# Improving an antibody against an IrrE N-terminal-like protein

The target is a bacterial IrrE N-terminal-like domain-containing protein; the sequence used may be one domain of it. The binder is an antibody Fv, a VH paired with a VL. Structures and outcomes alike are computed, resting on a model's own judgement of the interface, and nothing here is measured.

Target: METNDREIIYNVQKTKGLSFEALEKLLKQWQIKLKMEDWNLSLEIVEFRRPDGYRQSGDFIADPDKKTATILMTSDPWRGDEEYTLVHELLHVIFYNYDKYSEDLILKGFEKDNAEHEKYLEKLEETVHHLTRIILGRSDR

Starting design: VH: QVQLVQSGAEVKKPGSSVKVSCKASGYYFRKYAINWVRQAPGQGLEWMGRVIAILGSTDYAEKFKKRVTITADKSTSTAYMELSSLRSEDTAVYYCARESSRRIAKVYWGQGTLVTVSS VL: EIVLTQSPDFQSVTPKEKVTITCSANSAVIYVYWYQQKPDQSPKLWVHGTSKLASGVPSRFSGSGSGTDFTLTINSLEAEDAATYYCHHEKNSRWTFGGGTKVEIK

A model of the two together, with the target as the first chain:
Amino acid sequence: METNDREIIYNVQKTKGLSFEALEKLLKQWQIKLKMEDWNLSLEIVEFRRPDGYRQSGDFIADPDKKTATILMTSDPWRGDEEYTLVHELLHVIFYNYDKYSEDLILKGFEKDNAEHEKYLEKLEETVHHLTRIILGRSDR
Amino acid sequence: QVQLVQSGAEVKKPGSSVKVSCKASGYYFRKYAINWVRQAPGQGLEWMGRVIAILGSTDYAEKFKKRVTITADKSTSTAYMELSSLRSEDTAVYYCARESSRRIAKVYWGQGTLVTVSS
Amino acid sequence: EIVLTQSPDFQSVTPKEKVTITCSANSAVIYVYWYQQKPDQSPKLWVHGTSKLASGVPSRFSGSGSGTDFTLTINSLEAEDAATYYCHHEKNSRWTFGGGTKVEIK
Repeated sequence: METNDREIIYNVQKTKGLSFEALEKLLKQWQIKLKMEDWNLSLEIVEFRRPDGYRQSGDFIADPDKKTATILMTSDPWRGDEEYTLVHELLHVIFYNYDKYSEDLILKGFEKDNAEHEKYLEKLEETVHHLTRIILGRSDR
Repeated sequence: QVQLVQSGAEVKKPGSSVKVSCKASGYYFRKYAINWVRQAPGQGLEWMGRVIAILGSTDYAEKFKKRVTITADKSTSTAYMELSSLRSEDTAVYYCARESSRRIAKVYWGQGTLVTVSS
Repeated sequence: EIVLTQSPDFQSVTPKEKVTITCSANSAVIYVYWYQQKPDQSPKLWVHGTSKLASGVPSRFSGSGSGTDFTLTINSLEAEDAATYYCHHEKNSRWTFGGGTKVEIK
């Protein structure tokens, strides 16, 4: 029996947040600041509809061998959250190889009980959030 | 439910091209790689290449690199594999397959498309 | 570039006997998958994570190995186990298959 994915992503026509053009400009600025100019970075605005009701702000897809990534940004962001979300997702792109290797070690065997993988994800997110706050707090000041 | 439905069998002459389609449903098509694998009669599985639609990223096996083009149409959730300059040894069943997700260790296969290359 | 070499190419085995299939990688990998394929069918995921049997796979199958050397074992061959078995590796959505091992009932 297949487990259901916990996220559902839909194409959108409208956004409640920053326009695509404004987000693209912000993405290019942070690409430079994070020294990711060797990456081909793209953006999509999507609607996340999670069955558990979690209000997901972003996601990413990356191919590190080709240095190509797309950031998915919610069409329904928390107010003023877009820059934080962008930097947060870009940090995940930077960590991609480390994260992927770690996940491969943890998910070997594909155990029904994913408790260790969930602990790993919590620790990764704690670290990425911490770094995001440092980068933005210092950058704003 | 994840489903991959491929186009029907084709009979082709040497020197021509074939384009096999793979229509995906039940997931966000653009996020996951679609891989193409072929199997000639009595032979093993050969990976040909893959596309990640949202990235526009392709990668090809060296054996096929000069003759294969793999594309994706995001609006129709359909991947395509086009093989040119067909030879009799290209007679095979061609499969599309979606890679596993982070949390689901299951690869989803299309039903296969028989391509026959004969005079 | 990972290359997987399977051995043997072919085995004809008496029912109830043990089958051993090996898969060697040219450089270390974290895990491999195993597929079972019967004539005129798509391949079926049989073992993932080197040793974890897919849903519905009988316990007479086992997988093991690490680094460059991996093994699929059928402890007591049954008629329905006659098939071709492939090892498989994936990295950054690049796929590699071993050449396959055809298992027949003697």

Residues are numbered sequentially along each chain.

## The site and the first baseline

The target offers strands carrying Ile9, Asn11, Glu44, Ile61, Asp63 and Thr70, flanked by helices bearing Asp99, Glu103 and Asp104. It is a greasy, polar surface with many acidic groups.

VH does most of the work. In CDR-H1, Tyr28, Arg30 and Lys31 meet Asn11, Glu44, Glu7 and Asp59. In CDR-H2, Leu55 lies across Ile61 to Asp63 and Thr68 to Thr70, while Arg50 and Ser57 engage Asp63. In CDR-H3, Arg102 pairs with Asp99 and Glu103. VL adds smaller contacts near Asp104, Leu105 and Glu111.

Each mutant below is compared with the baseline, the best design so far.

## VH I54G

This CDR-H2 replacement is predicted to be helpful, and the mutant becomes the new baseline. Ile54 rests against target Glu44, Ile61 and Thr70, and its backbone hydrogen-bonds to Thr70. Gly54 only grazes Ile61 and Thr70. Nearby, VH Ile52 now meets Asp63. Lost contacts alone would not suggest a gain; perhaps this spot simply has little room for a side chain.

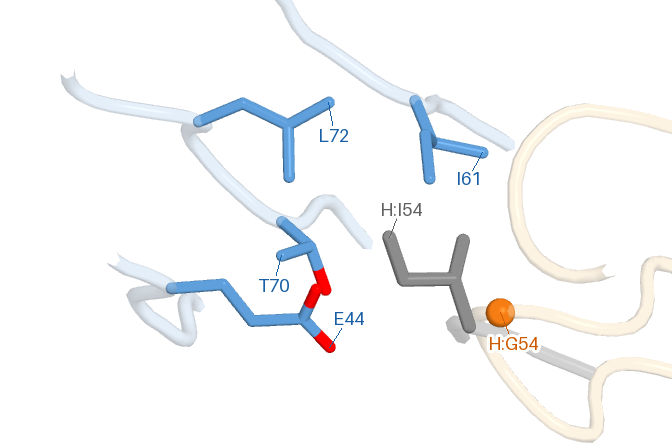
Close-up of VH I54G, with the old side chain in gray, the new residue in orange and target Glu44, Ile61, Thr70 and Leu72 in blue. Throughout, dashed lines are the polar contacts of just the one model drawn; the text follows the consensus of the predictions, so the two can differ.

## VH G26A

Predicted affinity decreases with this CDR-H1 replacement, so the baseline stays. Neither Gly26 nor Ala26 has a lasting contact with the target. The changes are among neighbors: VH Tyr27 reaches target Glu7 and Ile8, while Tyr28 leaves Ile9 for Glu2. The added methyl may disturb the loop, though the contacts do not prove it.

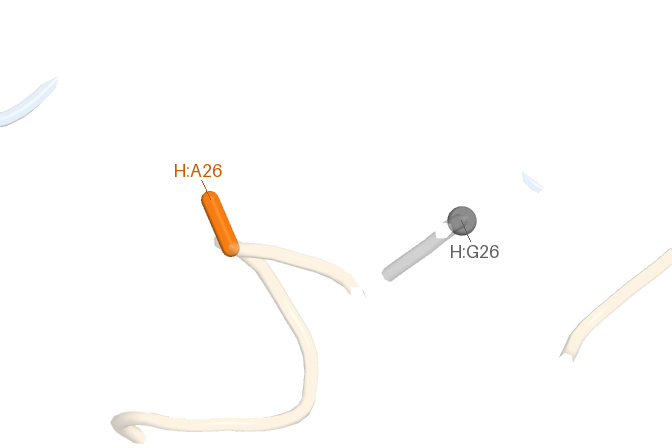
Close-up of VH G26A, the old binder laid onto the new pose, with no target residue close enough to be drawn.

## VH Y28I/I104R

The calculation sees essentially no change from this pair, and the baseline is kept. In CDR-H1, Tyr28 rests on target Ile9 and hydrogen-bonds to Asn11 and Glu44; Ile28 keeps none of this and touches Glu7 instead. In CDR-H3, Ile104 makes only slight contact, whereas Arg104 hydrogen-bonds to the backbone of Met1, lies against Glu2 and uses its own backbone to bond Glu111. The new polar contacts may offset the lost ones, but the two effects are not separated.

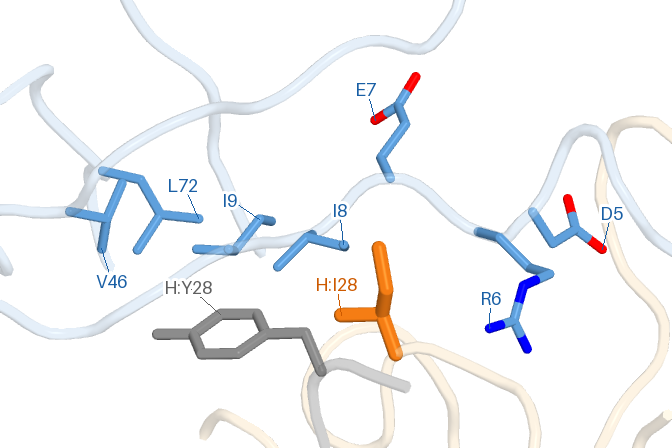
Close-up of VH Y28I, with target Asp5, Arg6, Glu7, Ile8, Ile9, Val46 and Leu72.

## VH G54Y

Strongly disfavored by the calculation, this mutant is set aside. Tyr54 gains plenty: hydrogen bonds to target Asn11 and Glu44, and packing against Glu44, Ile61 and Leu72. Yet the whole pose shifts, and VH Arg30 loses its salt bridge with Glu44, as VL Tyr31 loses its hydrogen bond to Asp104. A large side chain probably costs more here than its own contacts repay.

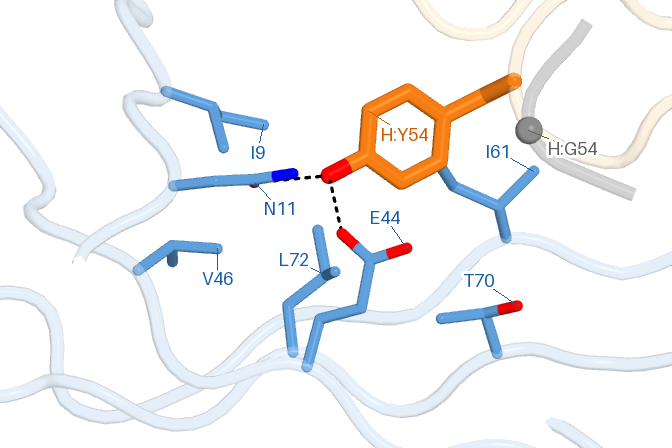
Close-up of VH G54Y, with target Ile9, Asn11, Glu44, Val46, Ile61, Leu72 and Thr70.

## VH L55G/R103Q

Predicted affinity falls sharply, and the baseline stands. Leu55 in CDR-H2 covers target Ile61, Ala62, Asp63, Thr68, Ala69 and Thr70; Gly55 merely brushes Thr70. In CDR-H3, Arg103 sits against Asn4, while Gln103 just grazes Lys112. Loss of the broad greasy contact at 55 is a likely contributor, but the pair does not isolate it.

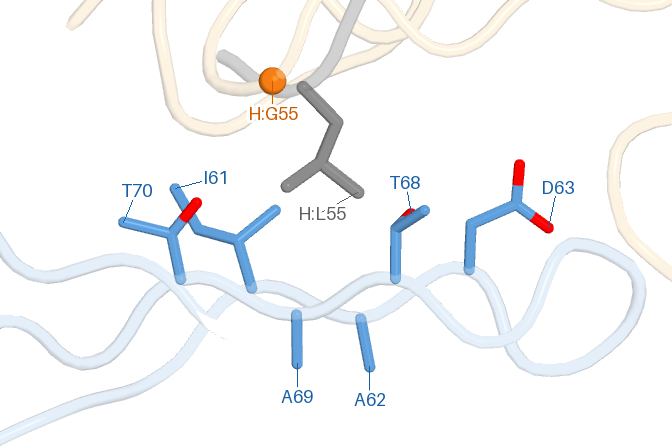
Close-up of VH L55G, with target Ile61, Ala62, Asp63, Thr68, Ala69 and Thr70.

## VH G54I/VL K52N

This pair is predicted to be harmful and is not carried forward. Ile54 recovers its packing on target Glu44, Ile61 and Thr70 and its backbone hydrogen bond to Thr70. In CDR-L2, Lys52 and Asn52 both lie against Phe110. VH Ile52 loses Asp63, and VL Tyr31 loses its bond to Asp104. The result agrees with a preference for little bulk at VH 54, although VL K52N may share the blame.

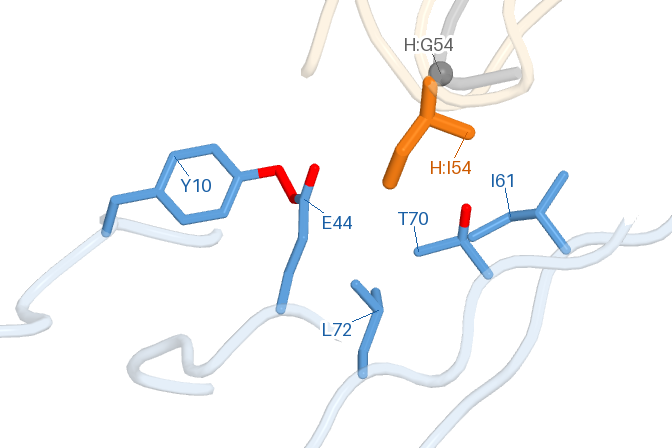
Close-up of VH G54I, with target Tyr10, Glu44, Ile61, Thr70 and Leu72.

## VH L55I

Even this conservative replacement is disfavored by the calculation, leaving the baseline in place. Ile55 touches the same six target residues as Leu55. VH Arg30 gains a hydrogen bond to Asn11, while VL Tyr31 loses the one to Asp104. The contact list does not settle the matter; the different branching of isoleucine may fit this surface less well.

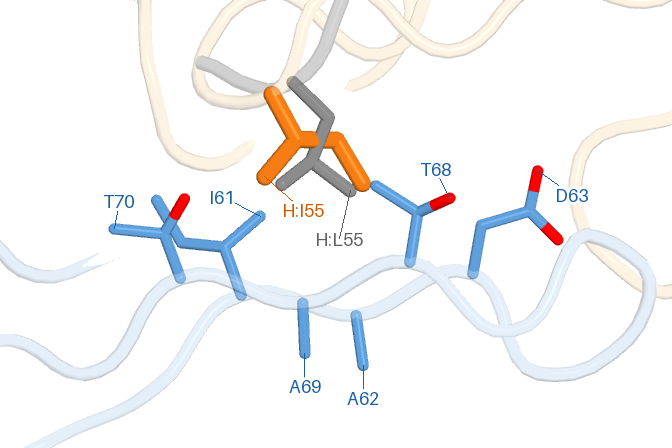
Close-up of VH L55I, with target Ile61, Ala62, Asp63, Thr68, Ala69 and Thr70.

## VH G26Q/R102W

Together these replacements are predicted to be harmful, and the baseline remains. Gln26 only skims target Tyr10. In CDR-H3, Arg102 forms a salt bridge with Glu103 despite nearby Lys100; Trp102 packs against Tyr96 and Lys100 instead, and the pose shifts. Giving up a positive charge beside an acidic residue is a plausible cost, but G26Q changes at the same time.

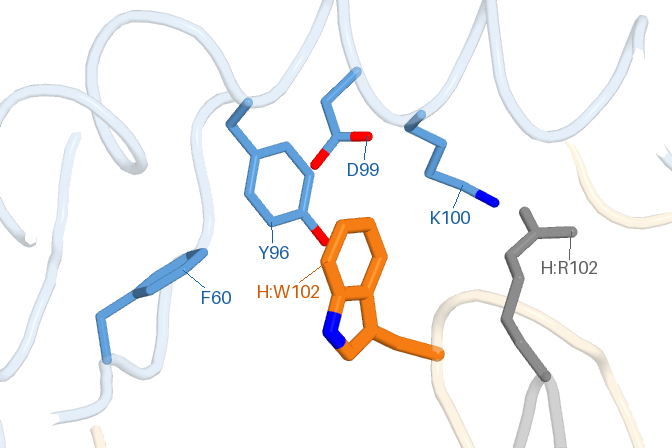
Close-up of VH R102W, the old binder laid onto the new pose, with target Phe60, Tyr96, Asp99 and Lys100.

## VH S57R/VL N92G

The calculation disfavors this pair heavily, so it goes no further. Ser57 in CDR-H2 hydrogen-bonds to target Asp63. Arg57 makes a salt bridge with Asp63 but also presses against Lys66, and the neighboring Thr58 loses its backbone hydrogen bond to Lys66. In CDR-L3, Asn92 bonds to Asp65, while Gly92 has no lasting contact. Crowding two positive groups together may hurt, as may the lost VL contact; their shares are unknown.

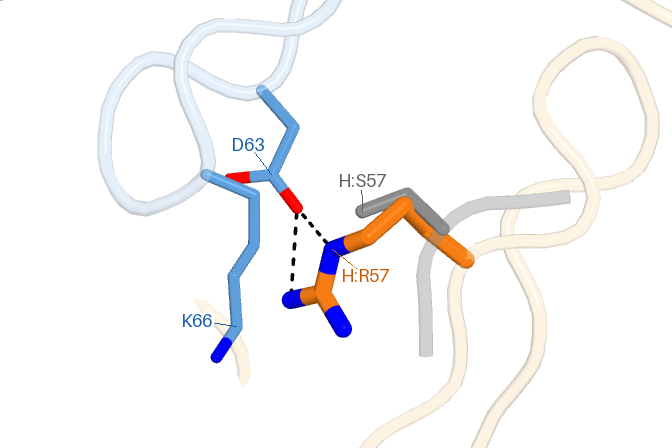
Close-up of VH S57R, with target Asp63 and Lys66.

## VH R103Y

Predicted to be harmless, this CDR-H3 replacement brings no improvement, and the baseline is retained. Arg103 lies against target Asn4; Tyr103 lies against Arg6, with a shift in the pose. One modest contact replaces another, which may be why the balance barely moves.

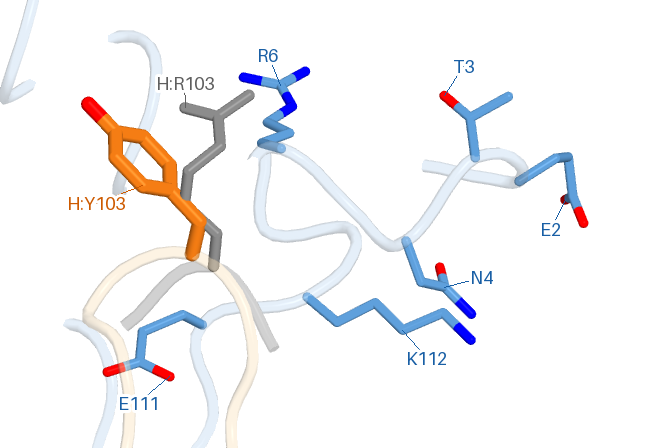
Close-up of VH R103Y, with target Glu2, Thr3, Asn4, Arg6, Glu111 and Lys112.

## VH R50K/VL G49K

Predicted affinity is about level with the baseline, which is kept. Arg50 in CDR-H2 has a salt bridge with target Asp63; Lys50 holds no lasting contact. In CDR-L2, Gly49 hardly meets the target, but Lys49 forms a backbone-to-backbone hydrogen bond with Gly109. VH Arg102 also reaches Leu121. These gains may compensate for the lost salt bridge, though the pair cannot show it.

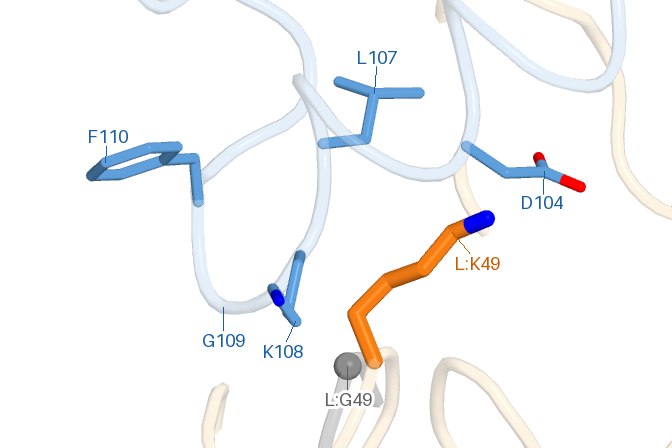
Close-up of VL G49K, with target Asp104, Leu107, Lys108, Gly109 and Phe110.

## VH K106T/VL N92R

This pair is favored by the calculation and becomes the new baseline. Position 106 in CDR-H3 has no lasting target contact before or after. In CDR-L3, Asn92 hydrogen-bonds to target Asp65, whereas the Arg92 side chain bonds to the backbone of Ala62. VH Arg30 gains a hydrogen bond to Asn11, while VL Tyr31 loses Asp104. A longer, positive side chain may suit this acidic edge, but K106T could contribute too.

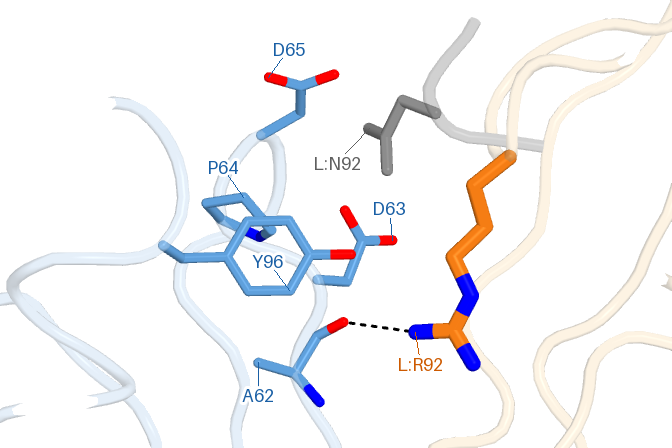
Close-up of VL N92R, with target Ala62, Asp63, Pro64, Asp65 and Tyr96.

## VH Y28F/I104S

No clear change is predicted, so the baseline holds. Phe28 keeps the packing on target Ile9 and adds Leu72, but gives up Tyr28's hydrogen bonds to Asn11 and Glu44. Ser104, like Ile104, makes only glancing contact. VH Lys31 trades its salt bridge with Glu7 for a hydrogen bond to the backbone of Phe60. The retained aromatic packing may cushion the lost polar contacts.

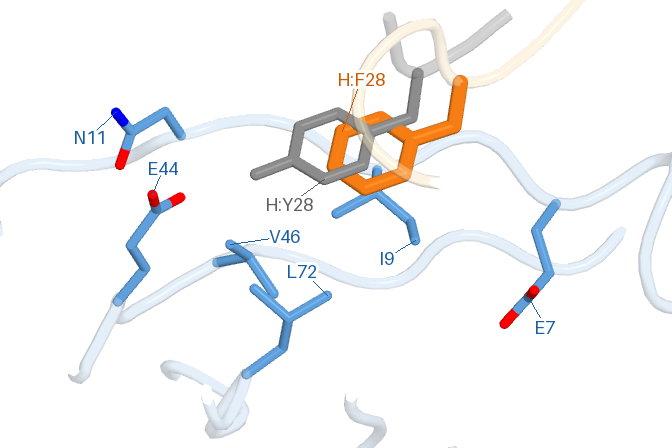
Close-up of VH Y28F, with target Glu7, Ile9, Asn11, Glu44, Val46 and Leu72.

## VH L55E/VL Y31L

A large drop in predicted affinity rules this mutant out. Glu55 hydrogen-bonds to target Thr68 and Thr70, including the backbones of Ala69 and Thr70, but loses contact with Ala62 and Asp63. VL Leu31 just skims Asp104. VH Tyr28 also loses Glu44, and Lys31 loses Glu7. A charged group probably suits this partly greasy patch less well than leucine, with the caveat that VL changes too.

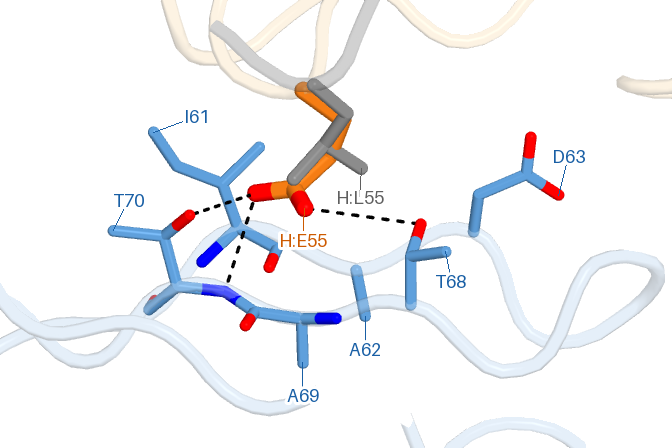
Close-up of VH L55E, with target Ile61, Ala62, Asp63, Thr68, Ala69 and Thr70.

## VH V107T/VL R92N

The calculation disfavors this pair, and the baseline is unchanged. CDR-H3 position 107 has no lasting target contact in either form. VL Arg92 gives up its hydrogen bond to the Ala62 backbone, and Asn92 only grazes Asp65. VL Tyr31 regains Asp104, while VH Asp59 loses its salt bridge with Lys66. Losing arginine's reach may matter, but V107T is not ruled out as a cause.

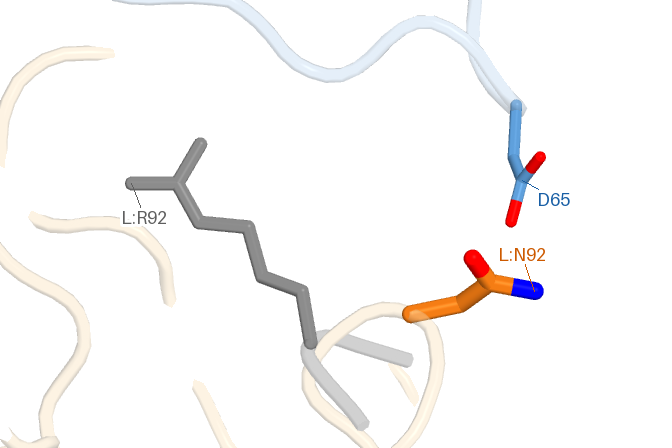
Close-up of VL R92N, the old binder laid onto the new pose, with target Asp65.

## The best design

The best design carries VH I54G, VH K106T and VL N92R. Its predicted affinity is far above that of the starting design.

Final design: VH: QVQLVQSGAEVKKPGSSVKVSCKASGYYFRKYAINWVRQAPGQGLEWMGRVIAGLGSTDYAEKFKKRVTITADKSTSTAYMELSSLRSEDTAVYYCARESSRRIATVYWGQGTLVTVSS VL: EIVLTQSPDFQSVTPKEKVTITCSANSAVIYVYWYQQKPDQSPKLWVHGTSKLASGVPSRFSGSGSGTDFTLTINSLEAEDAATYYCHHEKRSRWTFGGGTKVEIK

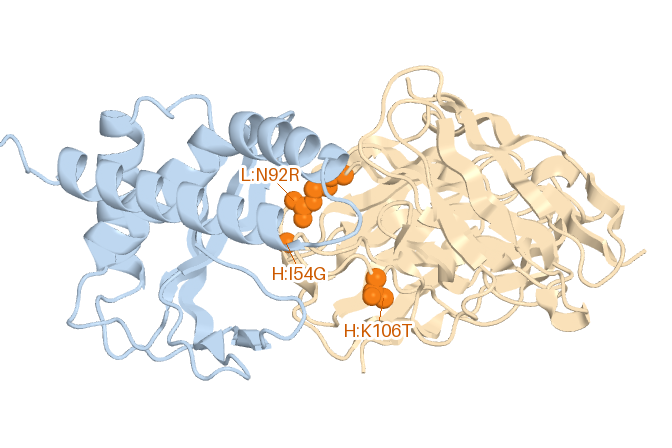
The whole final complex, with the target in pale blue, the binder in pale orange and the side chains that differ from the start as orange spheres.

## What this target wants from a binder

The predictions favor a VH-led interface. At VH 55, leucine is the choice: isoleucine alone is worse, and glycine and glutamate each appear in far worse pairs. Next door, VH 54 favors glycine; tyrosine fails clearly on its own, and isoleucine is the weaker option in both comparisons. More contacts do not guarantee a better prediction.

Around these, basic side chains suit the acidic surface. Arg30 and Lys31 face Glu44, Glu7 and Asp59, and Arg102 faces Asp99 and Glu103. Losing Arg102 coincides with a worse result, though in a pair. Arg50 pairs with Asp63, yet lysine there is tolerated alongside VL G49K. Positive charge is not welcome everywhere: VH 57 is best left as serine beside Asp63 and Lys66, with the doubt that its arginine came with a VL change.

VL 92 appears to favor arginine, which wins when introduced and loses when removed, each time with a CDR-H3 partner. VH 28 is more forgiving, since isoleucine and phenylalanine hold level in pairs, and VH 103 accepts tyrosine. VH 26 is best kept as glycine. Above all, avoid bulk at VH 54 and any loss of leucine at VH 55.